Researcher: The target is the valyl-tRNA synthetase modifier from Straboviridae: MKYLIALLFVPMISIGTPMEDAINAAKYFCKEDKECIDILAIELDSSYYEGTKDSKNKNKYAALKKKETSLEDLCEKAPDSGICETYKLALMERYIAGITR

The starting nanobody, numbered sequentially rather than by an antibody scheme, is: QVQLVESGGGLVQAGGSLRLSCAASGRTSSINAMAWFRQAPGKEREFVAAVSWGGNARYADSVKGRFTISRDNAKNTVFLQMNSLKPEDTAVYYCAASDYTGSGSIGDAFSYWGQGTQVTVSS

Computed backbone of the complex, before any changes:
């Protein structure tokens, strides 16, 4: 039974390749700094492909929980915790996009 | 927990080619993105190339079209094929790797670093 869940997922319409989506997300954090963009886009894209690896997992809830836990301490020593927490959410969002593919 | 060892550096004439390798050992199952950076004497360390787990690559503008990054995920090894080398490419080249844990700052995505390998390009 296939239903268009895309109608319920309004703000995250993907319009490009996963790498293009990663680049666009990185620009939010890096603005015009190309080196920053390149580095963050690779990390975001890696989170997406980690998700695709886990898409065959019979227990996706456990996989999601494990990914969330792996990022729990990401911002512990961050100079700007607000921006770092937003980046952590971006990493988690890319992972979810991968595991649901 | 992860050790990175570069190899393949050396002396090469301008216009020549060199292939760098970086092998990861230790708790390598957590490695995600891998990258190459370089640092010339008196300059800040600069980004060269990075490759995601999925094989997607990004390059600094100064090396596009001449350098190719690739990885063998089964061996946790990243490679940098450097063609059409110029004296400006002379630097210590560092391998870097990221994982899912311990990264505390945006832009500090790479938690593990090698000791570096010297590349010298003569005129």

Modeller: Every structure and binding outcome here is computed rather than measured.

Researcher: The first step gives the nanobody p.Arg58Pro, p.Tyr100Val, p.Thr101Pro and p.Phe110Leu. How does binding change?

Modeller: Predicted binding deteriorates sharply, with no reliable pose. In the starting design, CDR2's Arg58 forms a salt bridge with target Asp38, while in CDR3 Tyr100 hydrogen-bonds to target Glu50 and Phe110 rests on target Ile39. Losing those interactions or stiffening the loops with proline could be responsible. The starting design remains our template, the best so far.

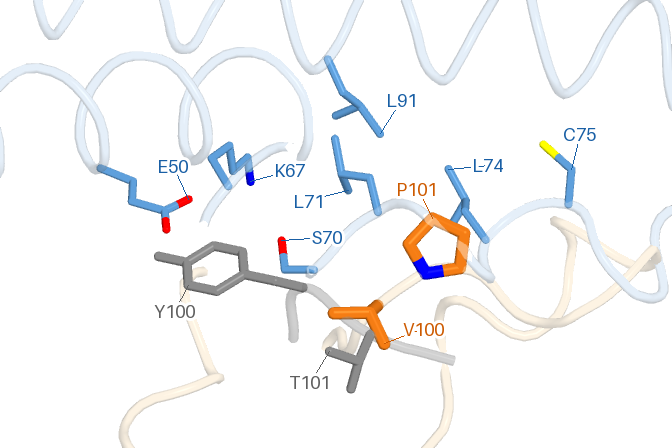
Mutations p.Tyr100Val and p.Thr101Pro, overlaid on the earlier pose near target Glu50, Ser70 and Leu71, with old side chains gray, new ones orange and target residues blue. Dashes in these pictures mark polar contacts in a single prediction; the discussion ignores those that don't recur across predictions.

Researcher: Would p.Ala109Ser, in CDR3, improve on the template?

Modeller: Yes, a large predicted improvement. Alanine only grazes target Ile39 and Glu43, whereas serine hydrogen-bonds to Glu43, probably helping by adding a donor with little bulk. The binder's Asn32 also gains a backbone hydrogen bond to target Ser46. This becomes the template.

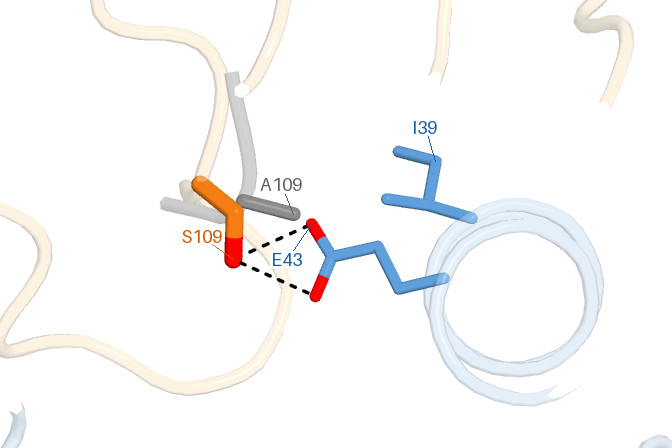
Mutation p.Ala109Ser beside target Ile39 and Glu43.

Researcher: Imagine adding p.Arg58Ile, p.Tyr100Leu, p.Gly104Ala and p.Ser109Asn. How would affinity compare?

Modeller: Predicted affinity is far lower. Ile58 still packs on the target but cannot form the salt bridge to its Asp38. Leu100 loses tyrosine's contact with target Leu71 and its hydrogen bond to the backbone of target Glu43. Asn109 keeps the bond to Glu43 and Ala104 stays peripheral, so the first two mutations are likelier causes.

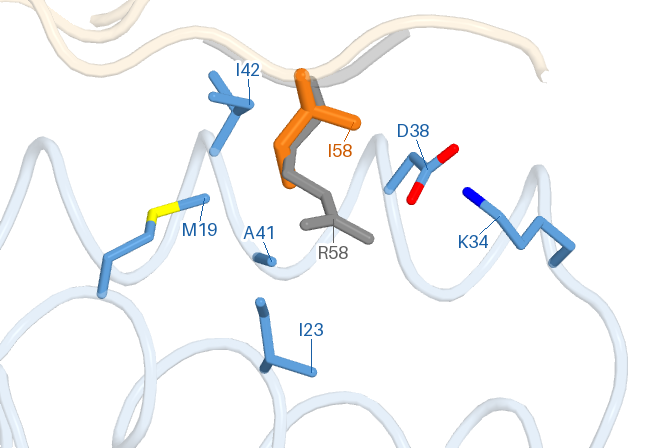
Mutation p.Arg58Ile near target Met19, Asp38 and Ile42.

Researcher: How does the variant with p.Trp53Glu and p.Asn56Asp, both in CDR2, bind?

Modeller: Much more tightly, by prediction, and it becomes the template. Glu53 keeps the backbone hydrogen bond to target Ser46 and the packing on target Tyr49, but sits near the target's acidic Glu50. Asp56 exchanges a hydrogen bond to target Asp45 for a like-charge approach. These contacts do not explain the gain.

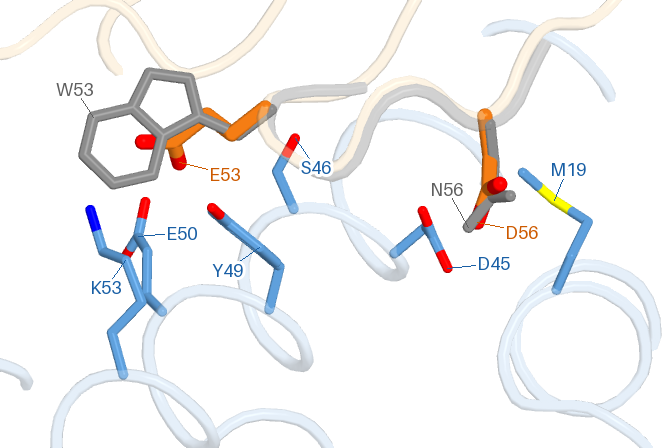
Mutations p.Trp53Glu and p.Asn56Asp near target Asp45, Ser46, Tyr49, Glu50 and Lys53.

Researcher: Which way does binding move with p.Ser52Glu, p.Ala57Pro, p.Gly104Asn and p.Ile106Ser?

Modeller: Steeply downward in the prediction, with no dependable pose. The template's Ser52 nestles against target Ile42 and Ser46 and hydrogen-bonds to Asp45, where glutamate would probably crowd and repel. Serine at 106 also removes the hydrophobic side chain that meets target Leu40 and Tyr87. The individual effects cannot be separated.

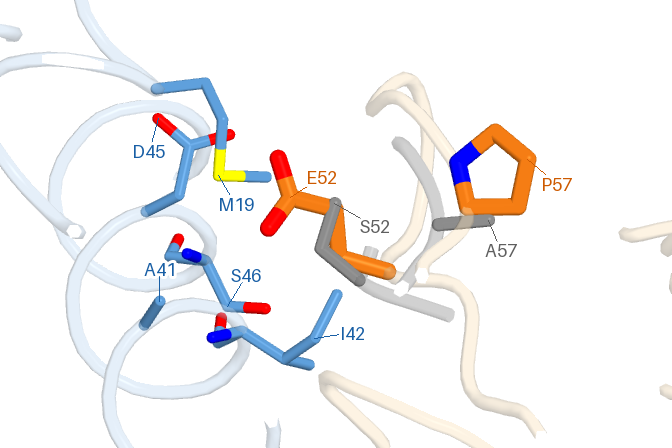
Mutations p.Ser52Glu and p.Ala57Pro near target Ile42, Asp45 and Ser46.

Researcher: What change comes with p.Glu53Ser, p.Ser105Gln, p.Ile106Ser and p.Gly107Leu?

Modeller: Predicted binding deteriorates. Ser106 lets go of the target, and Leu107 takes over the hydrophobic patch of target Phe29, Leu40, Ile83 and Tyr87, apparently without rescuing the combination. Ser53 keeps its backbone bond to target Ser46 but packs less extensively, and Gln105 only skims the surface.

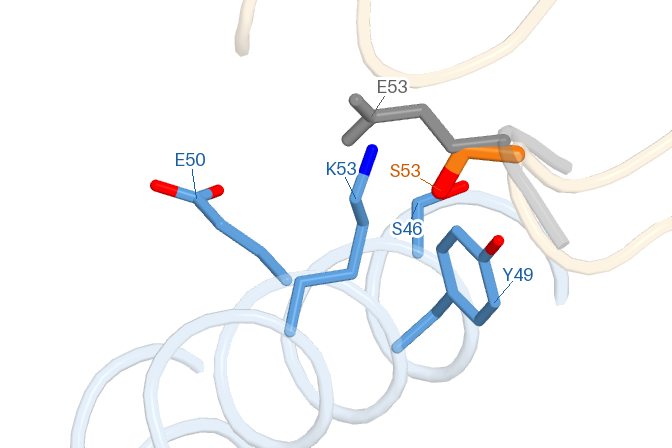
Mutation p.Glu53Ser near target Ser46, Tyr49 and Glu50.

Researcher: Would swapping in p.Asn32Thr, p.Gly54Val, p.Ser103Glu and p.Ser109Asp help?

Modeller: No, it is a major predicted setback, and the pose is uncertain. Aspartate at 109 would put negative charge where serine bonds to target Glu43. Valine also restricts the CDR2 backbone far more than glycine does. Both are plausible causes, but neither is isolated.

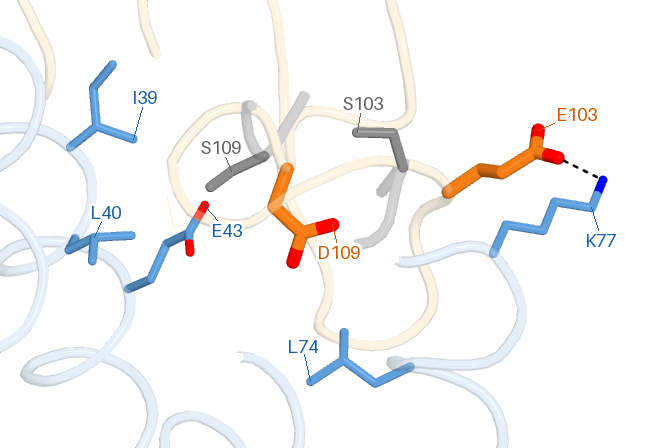
Mutations p.Ser109Asp and p.Ser103Glu with target Ile39, Glu43 and Lys77.

Researcher: Suppose the only differences are p.Tyr100Phe and p.Gly107Arg.

Modeller: Expected affinity is lower than the template's. Phe100 keeps target Leu91 but trades Leu71 for Glu43, and it lacks tyrosine's hydroxyl. Arg107 reaches target Cys36 and forms a salt bridge with target Asp33, so a new charge pair does not guarantee a better design.

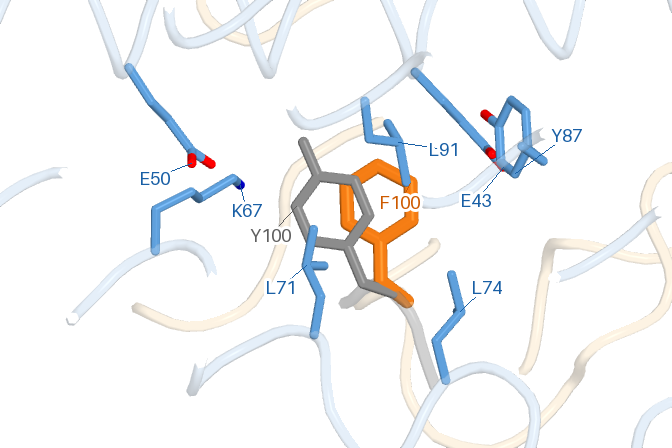
Mutation p.Tyr100Phe near target Glu43, Leu71 and Leu91.

Researcher: How does the p.Ser111Asn variant bind?

Modeller: It is predicted to bind about as the template does. Neither side chain at this CDR3 position makes lasting contact with the target, which fits the indifference. The template keeps serine.

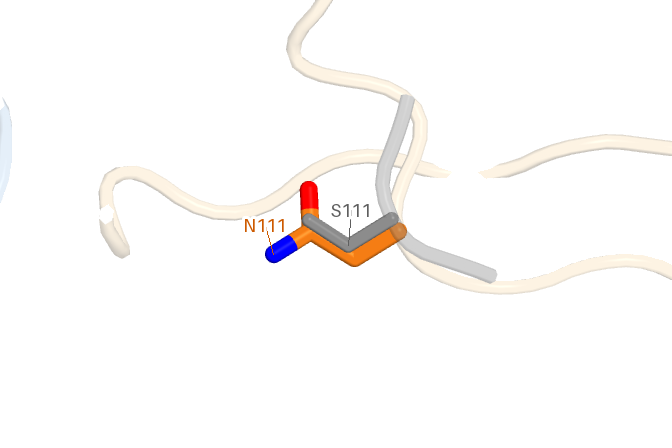
Mutation p.Ser111Asn, with no target residue close enough to draw.

Researcher: Which direction does binding take with p.Glu53Pro and p.Arg58Phe?

Modeller: Far downward, as modelled, with no trustworthy pose. Proline constrains the backbone just where it bonds to target Ser46. Phenylalanine might imitate arginine's packing on target Met19, Ile23 and Ile42, but cannot pair its charge with Asp38. Either could matter.

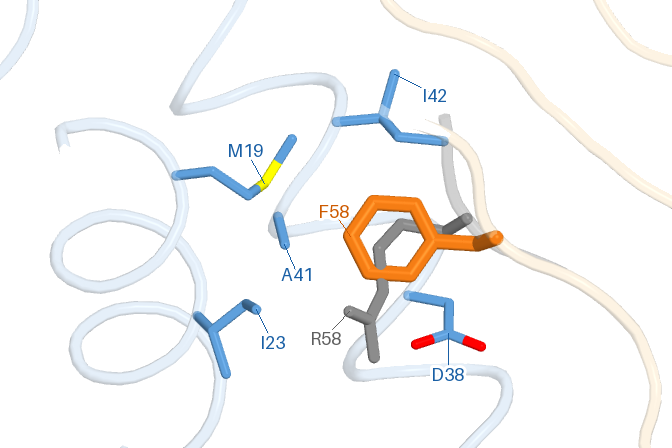
Mutation p.Arg58Phe near target Met19, Ile23, Asp38 and Ile42.

Researcher: How does binding change with p.Ile106Glu alone?

Modeller: It is predicted to deteriorate. Isoleucine packs against target Leu40 and Tyr87, while glutamate finds no stable contact. Burying a carboxylate on a hydrophobic surface is costly, and this single mutation supports keeping a nonpolar side chain here.

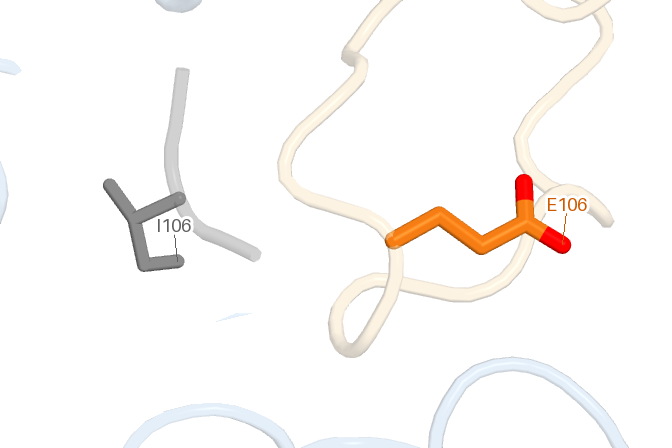
Mutation p.Ile106Glu, with the old binder overlaid on the new pose and no target residue near enough to draw.

Researcher: Would p.Ala33Val, p.Glu53Trp, p.Ser105Glu and p.Ser109Phe make a better binder?

Modeller: No, the prediction is a severe setback without a credible pose. Phenylalanine removes serine's hydrogen bond to target Glu43 and may be too bulky there, as may valine beside target Ile42. Position 53 also reverts to tryptophan, so the cause is unresolved.

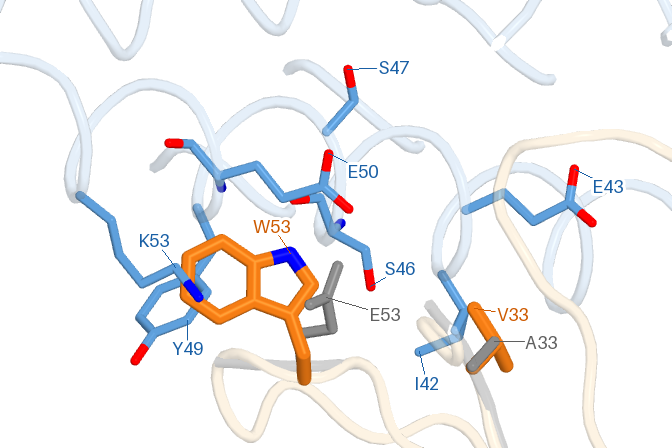
Mutations p.Glu53Trp and p.Ala33Val, overlaid on the earlier pose near target Ile42, Ser46, Tyr49 and Lys53.

Researcher: Imagine a binder differing only by p.Gly54Asn. What is its affinity?

Modeller: Far lower, by prediction. Asn54 packs on target Tyr49, which glycine merely brushes, and the binder's Glu53 gains a salt bridge to target Lys53. Those contacts do not account for the loss. Perhaps this part of CDR2 needs glycine's flexibility or small size.

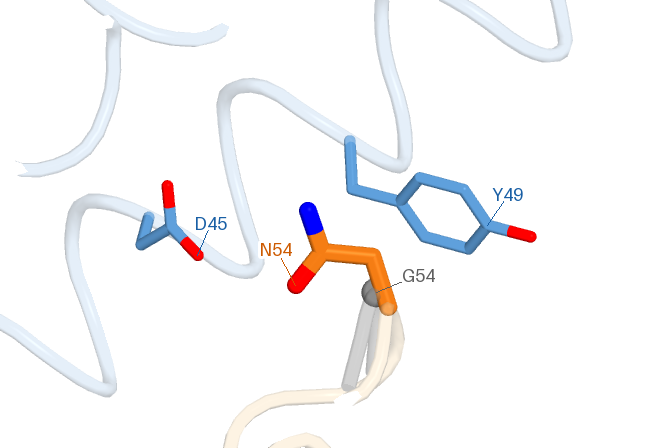
Mutation p.Gly54Asn near target Asp45 and Tyr49.

Researcher: How does the variant with p.Gly54Asp, p.Ala57Arg, p.Ser103Asp and p.Ile106Val bind?

Modeller: It is predicted to bind far more weakly, and its placement is unclear. Replacing Gly54 is again suspect. However, Ala57, which lightly touches target Ile42, also becomes large and charged, and valine shortens the side chain facing target Leu40 and Tyr87.

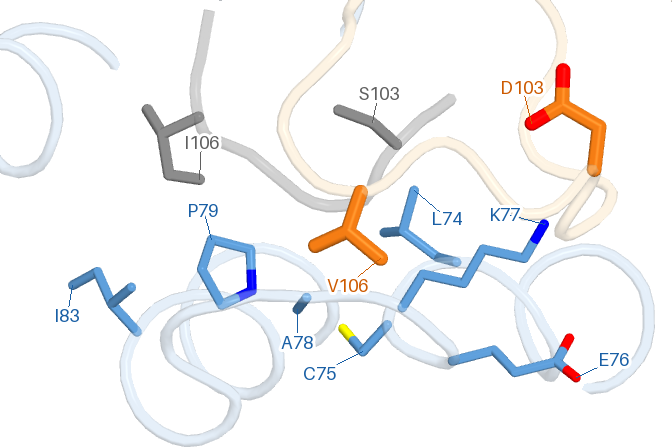
Mutations p.Ile106Val and p.Ser103Asp, overlaid on the earlier pose near target Lys77, Pro79 and Ile83.

Researcher: Where does binding go with p.Glu53Leu, p.Arg58Ile, p.Ser98Leu and p.Tyr100Met?

Modeller: Downward, in the prediction. Much packing survives, but Leu53 loses the backbone bond to target Ser46, Ile58 the salt bridge to target Asp38, and Leu98 serine's hydrogen bond to target Glu43. Met100 also loses target Leu71. Despite new bonds elsewhere, hydrophobic contact seems a poor substitute for these polar pairings.

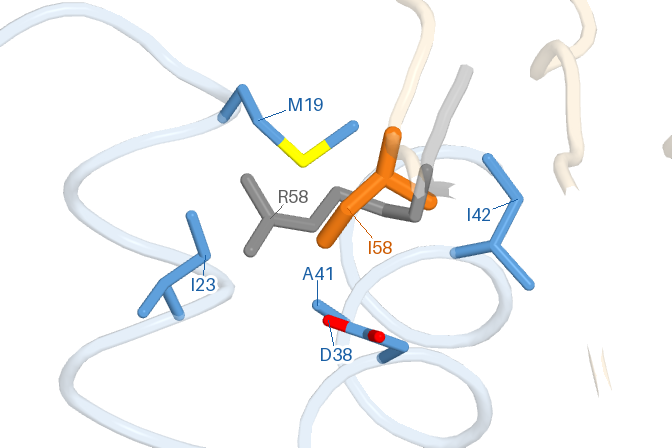
Mutation p.Arg58Ile near target Met19, Ile23, Asp38 and Ile42.

Researcher: What change follows p.Asp56Asn, p.Gly102Arg, p.Ser109Ala and p.Ser111Asn?

Modeller: Predicted binding improves, and this becomes the template. Asn56 restores the hydrogen bond to target Asp45 and removes the like-charge approach. In CDR3, Arg102 packs on target Leu74 and forms a salt bridge with target Glu43. The binder's Ser109 and Ser98 bonds to Glu43 disappear, but its Asn32 gains one. Asn111 remains out of contact. Arg102 may make Ser109 dispensable, though no mutation can be credited alone.

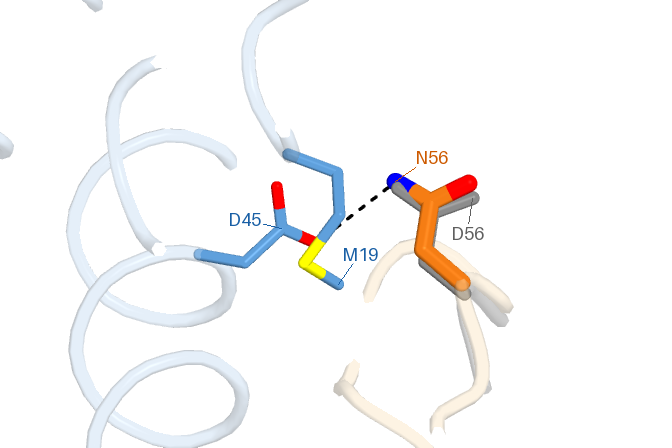
Mutation p.Asp56Asn near target Met19 and Asp45.

Researcher: Would p.Glu53Trp with p.Ile106Leu improve on that?

Modeller: No, it is a predicted setback. Tryptophan still packs along the target helix but loses the salt bridge that Glu53 makes with target Lys53 in this template. Leu106 touches the same residues as isoleucine, although hydrogen bonds shift elsewhere and Arg102 leaves target Leu74. Together with the earlier gain, this suggests that glutamate suits position 53, without isolating it.

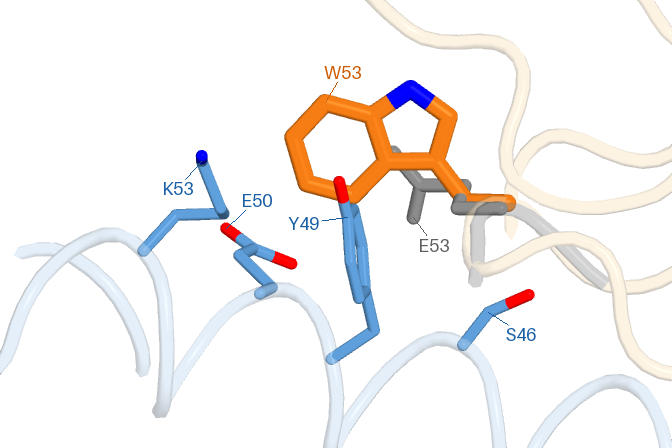
Mutation p.Glu53Trp near target Ser46, Tyr49, Glu50 and Lys53.

Researcher: Imagine p.Ser52Asp, p.Gly54Arg, p.Ser103Tyr and p.Ser105Asp together. How does affinity compare?

Modeller: Predicted affinity is far lower. Asp52 loses serine's packing and hydrogen bond and faces target Asp45 with the same charge, while neighbouring Glu53 comes away from target Ser46. Arg54 packs on target Tyr49, Tyr103 stays on target Lys77, and Asp105 leaves target Pro79. Disruption of CDR2 is a likely explanation.

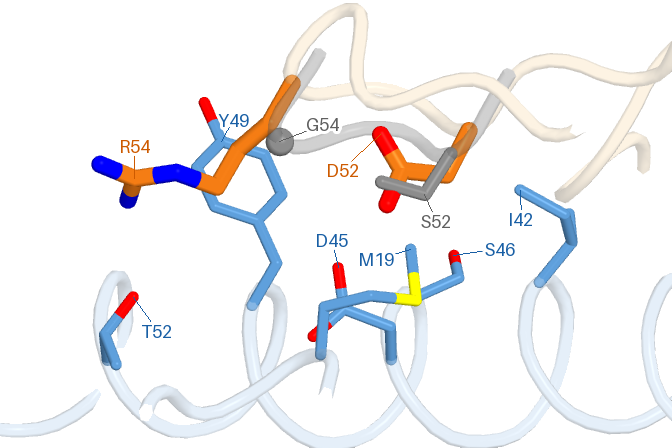
Mutations p.Ser52Asp and p.Gly54Arg near target Asp45, Ser46 and Tyr49.

Researcher: Which design is best overall?

Modeller: The template from step 16, predicted to bind far better than the start and with a confidently modelled interface. Positions 56 and 109 have reverted, leaving p.Trp53Glu, p.Gly102Arg and p.Ser111Asn as the net mutations.

Its sequence is: QVQLVESGGGLVQAGGSLRLSCAASGRTSSINAMAWFRQAPGKEREFVAAVSEGGNARYADSVKGRFTISRDNAKNTVFLQMNSLKPEDTAVYYCAASDYTRSGSIGDAFNYWGQGTQVTVSS

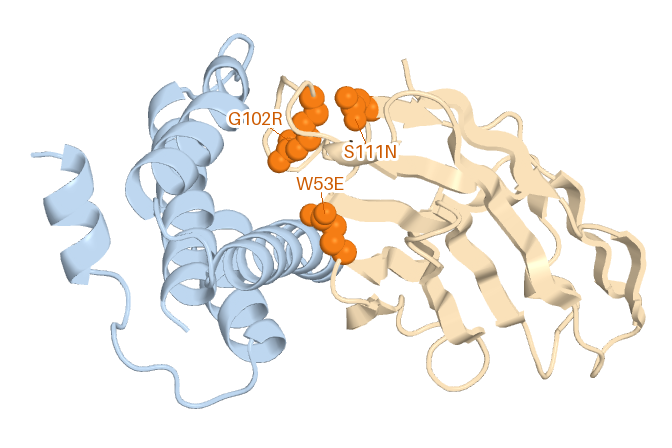
The final complex, with the target pale blue, the binder pale orange and side chains that differ from the start shown as orange spheres.

Researcher: What does this target want from a binder?

Modeller: The predictions favor donors and positive charges along its acidic helix. The binder's Arg58 pairs with target Asp38, Arg102 and Asn32 with Glu43, and Ser52 and Asn56 with Asp45. Without Arg102, a small donor at 109 helps at Glu43. The binder's acids Glu53 and Asp61 meet target Lys53 and Lys34, respectively.

They also favor hydrophobic packing: binder Ile106 on target Phe29, Leu40 and Tyr87, Phe47 and Phe110 on target Ile39, and Tyr100 against target Leu71, with a hydrogen bond to target Lys67.

The clearest things to avoid are replacing Gly54 and putting an acid at 106. Acids at 52 or 109, loop prolines and replacements of Arg58 or Tyr100 also accompany weaker predicted binding, though only in combinations.